# Mutating a minibinder against an SMI1/KNR4 family protein

The target is an SMI1/KNR4 family protein from Gammaproteobacteria.

Target sequence: MNFEEFSKLIAEKKRSNPIWFQLEGDAPSSKEEIYQLEANIDAQLPDEYRQFVTKFGSGYFAFSAVYSPNPDSNFPLEKTNFNNQGIRKNYIIFSENGSGDHYGFQVSEKKCSSGVFFWDHELEEWHRTEYSNLFAFLASTALNNNE

Starting binder sequence: MREITKKELRKAQYYLDILLRLYAELNVTITDEYEYDKKKDRWKLVVIVEFENGEVEEYRFYL

All structures and outcomes here are predictions from a structural model, unverified by measurement.

## 1. L22R/Y23S

Checked in silico, L22R/Y23S looks like a major downgrade from the starting design. Binder Leu22 originally rests against the target's Ile19, Trp20, Leu23 and Phe63, and binder Tyr23 also meets Ile19. The mutant cannot be placed reliably on the target, plausibly because charged and small polar side chains suit this hydrophobic patch poorly.

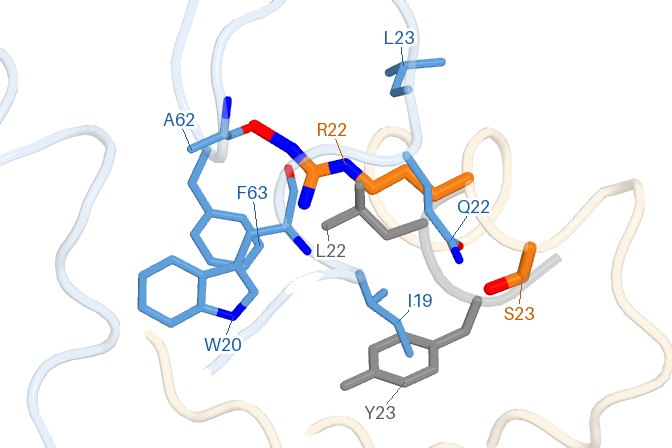
L22R/Y23S near target Ile19, Trp20, Leu23 and Phe63, with old side chains gray, new ones orange and target residues blue. Here and below, any dashes link polar atoms that lie close in one sampled model; a bond that most other predictions lack is treated as absent in the text.

## 2. K7H/Y14H

K7H/Y14H is likely very detrimental to binding. Binder Lys7 forms salt bridges with target Asp101 and Asp120, whereas the mostly uncharged His7 only hydrogen-bonds to target His121. His14 loses Tyr14's contact with target Glu96, and binder Arg10 loses its hydrogen bonds. Either mutation could be responsible.

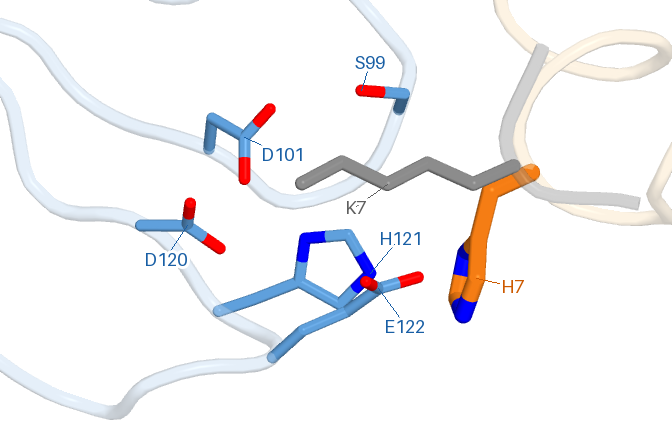
K7H beside target Asp101, Asp120 and His121.

## 3. L19F

When L19F is applied, binding should weaken. Both side chains touch target Phe63, but the binder shifts, and its Arg10 replaces Lys7 in the salt bridges to target Asp101 and Asp120. The ring may be too bulky for this spot on the helix.

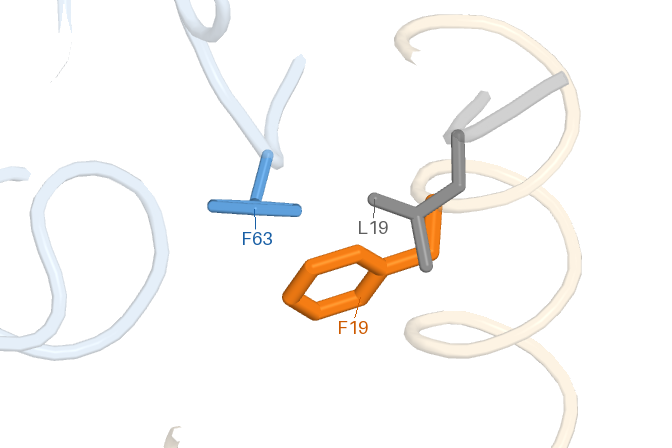
L19F beside target Phe63.

## 4. I18V

The I18V variant looks like a worse binder than the running best. The shorter valine still reaches target Phe63, but binder Arg10 loses its hydrogen bond to target His121, and binder Tyr14 leaves target Glu96. The helix may be seated slightly differently.

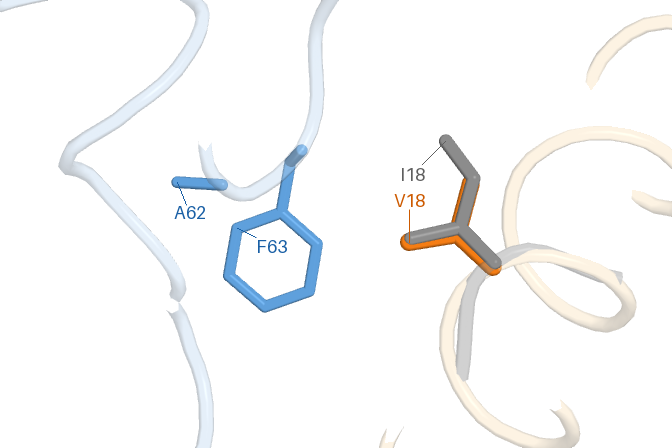
I18V beside target Ala62 and Phe63.

## 5. Y59E

Y59E is a predicted gain for binding and becomes the running best. Tyr59, on the binder's third strand, hydrogen-bonds to target Trp20 and touches Phe63 and Asn145. Glu59 stays against Trp20 and hydrogen-bonds to target Asn144 instead. That bond may help, but the salt bridges rearrange just as with L19F, so their rearrangement alone does not explain the gain.

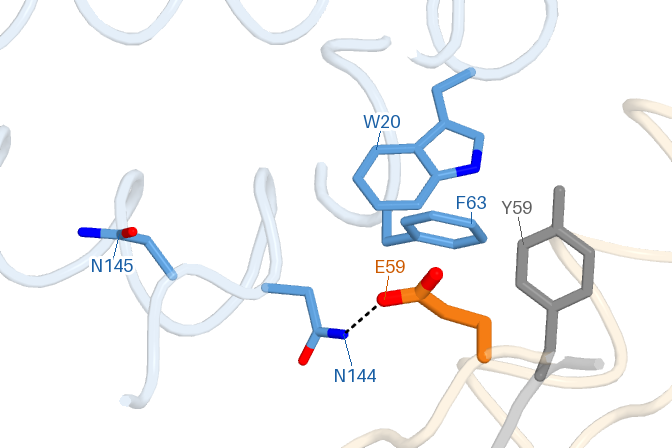
Y59E among target Trp20, Phe63, Asn144 and Asn145.

## 6. Y15K

In silico, Y15K looks like an upgrade, and it is carried forward with Y59E. Binder Tyr15 leans on target Phe63 and hydrogen-bonds to the Thr141 backbone. Lys15 bonds to the backbone of both, probably because its flexible amine is a good donor for carbonyl oxygens. Binder Tyr14 also gains a hydrogen bond to target Glu96.

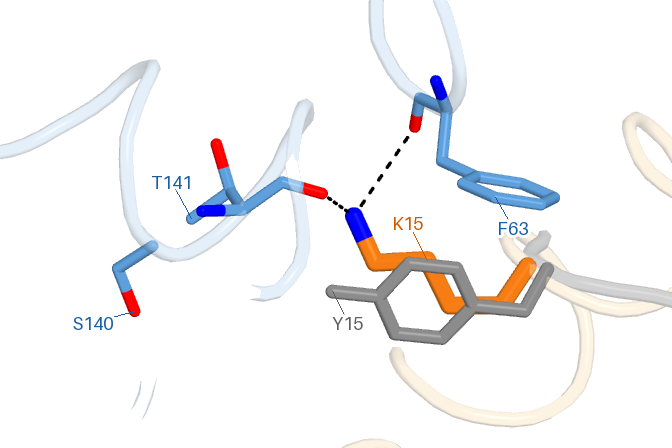
Y15K beside target Phe63, Ser140 and Thr141.

## 7. I18S

Relative to the running best, I18S is likely neutral and is not kept. Binder Ile18 contacts target Phe63 and Ser64. Ser18 loses Ser64 but hydrogen-bonds to the Phe63 backbone, while binder Lys15 loses its bond there and Arg21 its bond to target Tyr60. The new bond, which valine cannot make, may offset these losses.

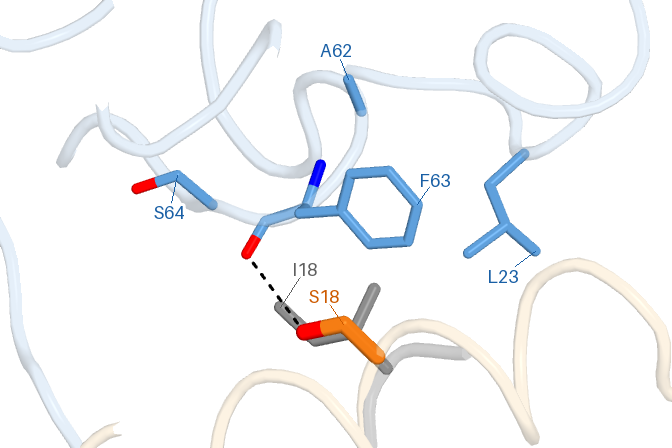
I18S beside target Ala62, Phe63 and Ser64.

## 8. R21W/F51I

With R21W/F51I, contact with the target should weaken. Trp21 retains Arg21's contact with target Leu23 but not its hydrogen bond to target Tyr60. On the binder's second strand, Phe51 reaches target Ile19, whereas the smaller Ile51 makes no lasting contact. Either loss could account for the decline.

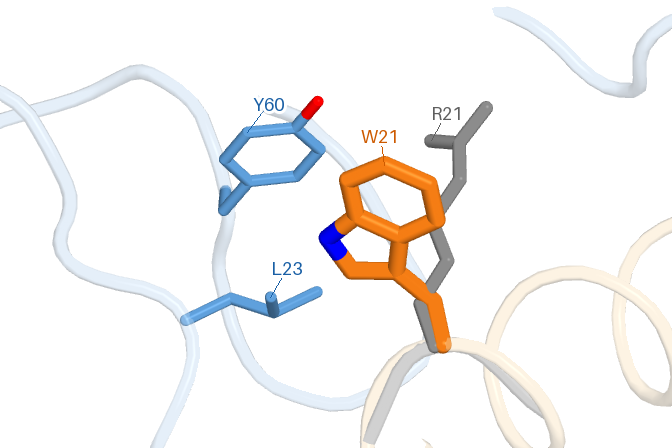
R21W beside target Leu23 and Tyr60.

## 9. R21F/E59K

The R21F/E59K variant looks like a far worse binder than the running best. Phe21 stays on target Leu23 but cannot hydrogen-bond to Tyr60. Lys59 reverses the charge of Glu59, loses the bond to target Asn144 and only grazes Asn17 and Trp20. Binder Tyr14 and Lys15 lose hydrogen bonds too, suggesting a widespread loosening.

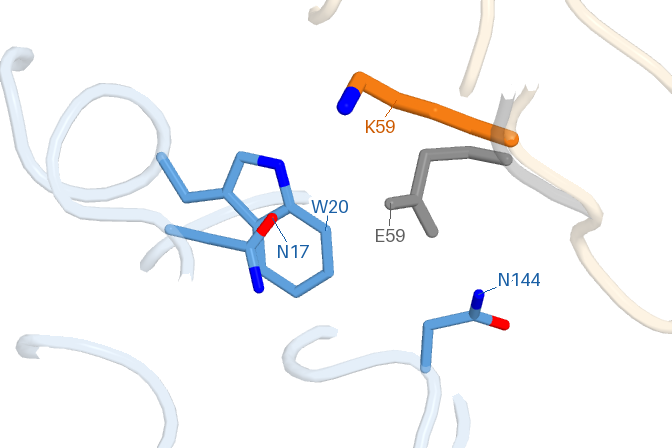
E59K near target Asn17, Trp20 and Asn144.

## 10. L26M/K40A

L26M/K40A is predicted to be binding-neutral and is set aside. Both positions lie in binder loops. Met26 meets target Ile19 more fully than Leu26 does, while Ala40 gives up Lys40's faint contact with target Asn146 and Glu147. These peripheral contacts appear to matter little.

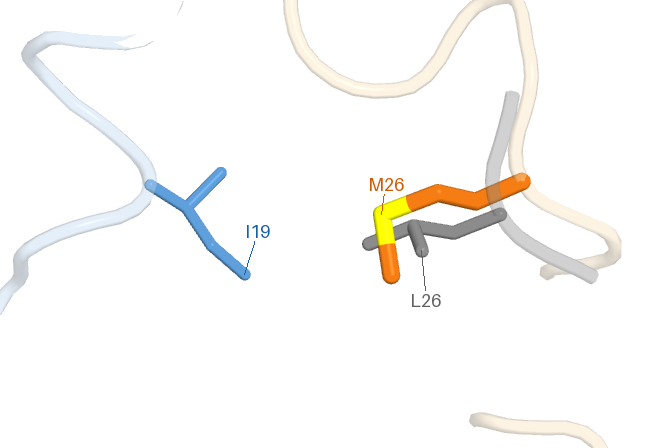
L26M beside target Ile19.

## 11. Y14N/L19W

Modelled together, Y14N/L19W looks like a severe downgrade. Asn14 exchanges Tyr14's hydrogen bond to target Glu96 for one to the Asn97 backbone. Trp19 adds target Trp20 to Leu19's contact with Phe63, but binder Ile18 leaves target Ser64. Crowding at position 19 would agree with L19F, although the shortened side chain at 14 may also contribute.

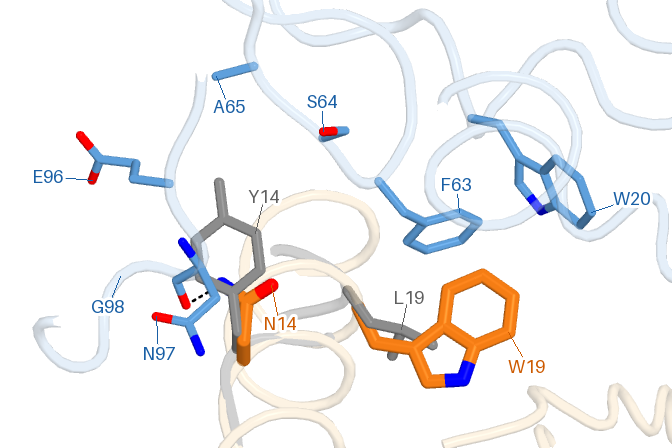
Y14N/L19W near target Trp20, Phe63, Glu96 and Asn97.

## 12. L19M

L19M is likely neutral for binding, so leucine stays. Methionine preserves the contact with target Phe63, though binder Ile18 again leaves target Ser64. A flexible chain of similar size seems to fit here more easily than an aromatic ring.

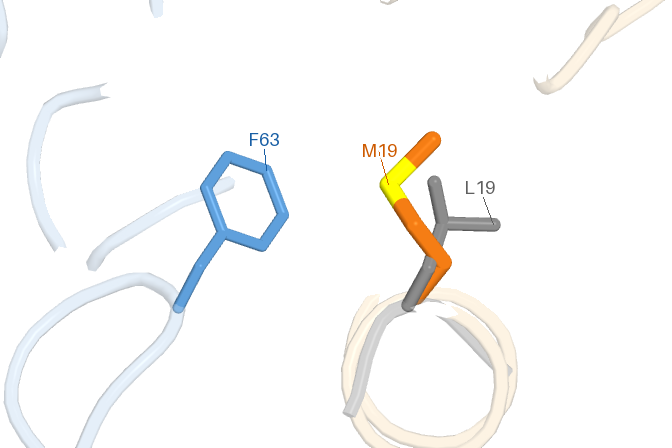
L19M beside target Phe63.

## 13. Y14F/F51Y

When Y14F/F51Y is applied, binding should weaken. Without its hydroxyl, Phe14 cannot hydrogen-bond to target Glu96 and lies against Ser64, Asn97 and Gly98. Tyr51 only brushes target Ile19, where Phe51 sat firmly, and binder Lys15 loses its bond to the target Phe63 backbone. Both hydroxyl changes are plausible causes.

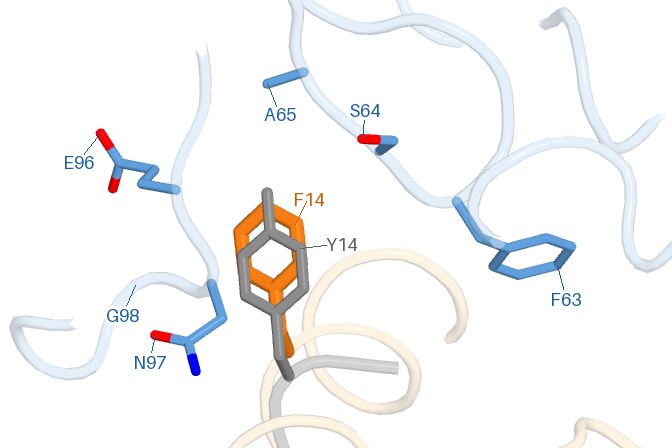
Y14F near target Ser64, Glu96, Asn97 and Gly98.

## 14. R10H/K15R

The R10H/K15R variant looks like a much poorer binder than the running best. Binder Arg10 forms salt bridges with target Asp101, Asp120 and Glu122, whereas His10 hydrogen-bonds to Ser99. Arg15 keeps Lys15's bond to the target Thr141 backbone but loses the one to Phe63. New salt bridges from binder Lys6 and Lys7 apparently do not compensate.

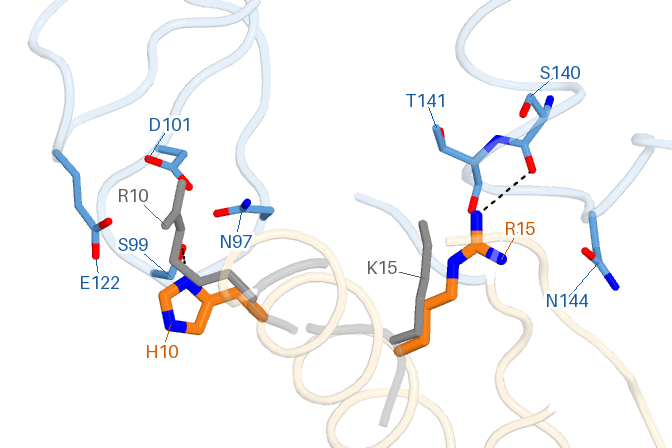
R10H/K15R near target Ser99, Asp101, Glu122 and Thr141.

## 15. Y62F

Y62F is computed to be binding-neutral and is not adopted. On the binder's third strand, Phe62 retains Tyr62's contact with target Asn146 and adds Glu147. The hydroxyl appears dispensable.

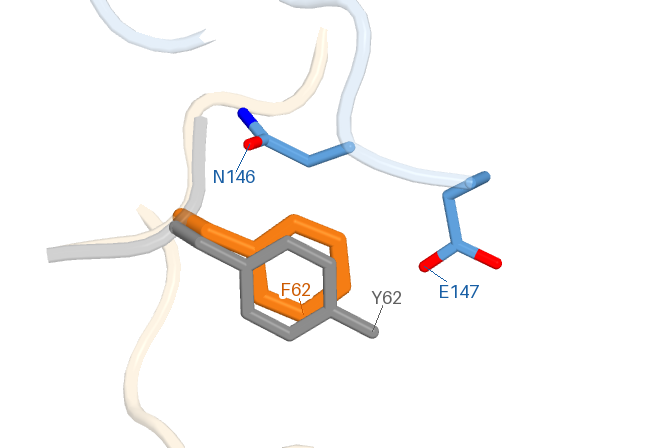
Y62F beside target Asn146 and Glu147.

## 16. K7R/E59F

Checked in silico, K7R/E59F looks like an upgrade, and it becomes the running best, retaining Y15K. Binder Lys7 touches only target Phe118, but Arg7 forms salt bridges with Asp101, Asp120 and Glu122, as binder Arg10 moves to the target Ser99 backbone. Phe59 trades Glu59's bond to target Asn144 for contact with Phe63 and Asn145, while staying on Trp20. A broad guanidinium suits the acidic cluster and a ring suits the aromatic patch, but their contributions cannot be separated.

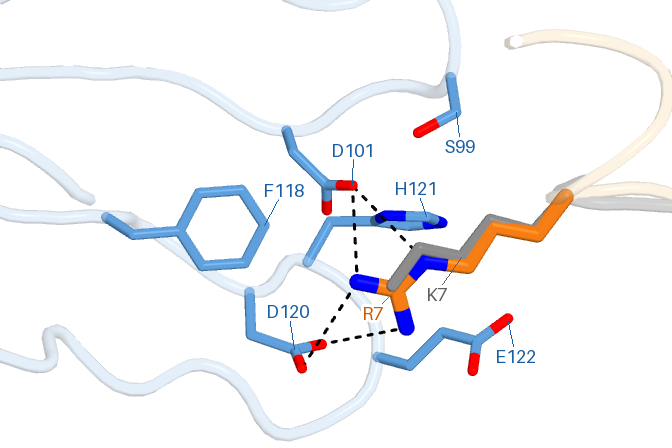
K7R, with the old binder laid onto the new pose, near target Asp101, Phe118, Asp120 and Glu122.

## 17. R10N

R10N is likely neutral relative to the running best and is not kept. Asn10 still touches target Ser99 but lacks Arg10's hydrogen bonds to the Ser99 backbone and His121. With binder Arg7 now serving the acidic cluster, a charge at position 10 may be unnecessary.

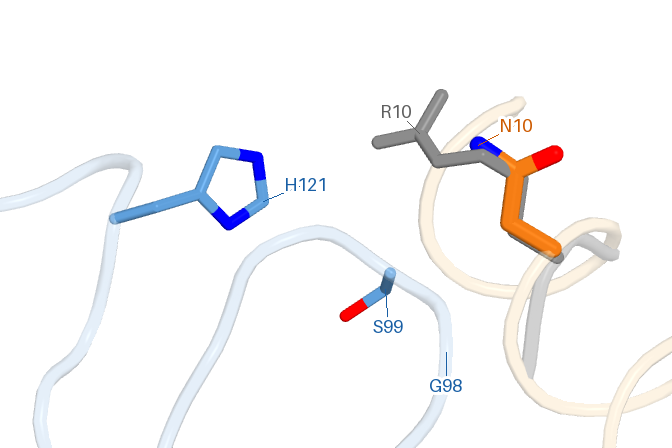
R10N beside target Gly98, Ser99 and His121.

## 18. E58K

With E58K, binding should persist unchanged, and the running best stands. Binder Glu58 and Lys58 both hydrogen-bond to target Asn145 through their own backbone, which probably explains why reversing the charge is tolerated.

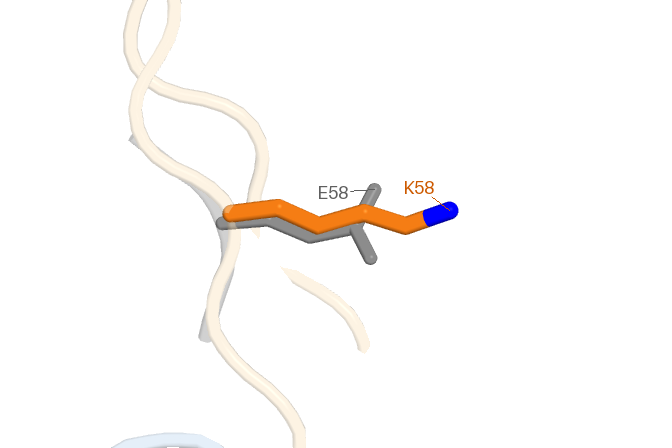
E58K, with no target residue close enough to be drawn.

## What this target wants from a binder

The best design carries K7R, Y15K and Y59F, and is predicted to bind far better than the start, with a confidently modelled interface.

Final binder sequence: MREITKRELRKAQYKLDILLRLYAELNVTITDEYEYDKKKDRWKLVVIVEFENGEVEEFRFYL

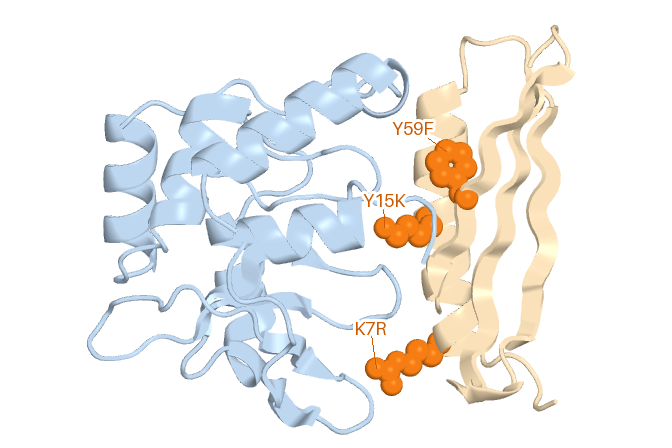
The final complex, with the target pale blue, the binder pale orange and side chains that differ from the start as orange spheres.

The predictions favor a long, positive side chain facing the target's Asp101, Asp120 and Glu122, supplied by binder Arg7 in the best design. Further along the helix, they favor Tyr14 hydrogen-bonding to target Glu96, Lys15 bonding to the backbone of target Phe63 and Thr141, and Arg21 reaching target Tyr60. Of these, only Lys15 is tested by a single mutation.

The target's hydrophobic patch of Ile19, Trp20, Leu23 and Phe63 appears best served by leucine or methionine at binder position 19, with Leu22, Tyr23 and Phe51 retained. Binder position 18 accepts isoleucine or serine, while valine fares worse in an earlier background. At binder position 59, glutamate improves on tyrosine, and phenylalanine alongside Arg7 does better still. The same strand holds the target's C-terminal residues largely through backbone hydrogen bonds, and tolerates the changes tried at 58 and 62.

The predictions disfavor aromatic bulk at binder position 19. On the evidence of paired mutations, they also disfavor arginine and serine at 22 and 23, replacing Tyr14, an aromatic ring at 21, lysine at 59, and histidine in place of whichever residue is bridging to the acidic cluster.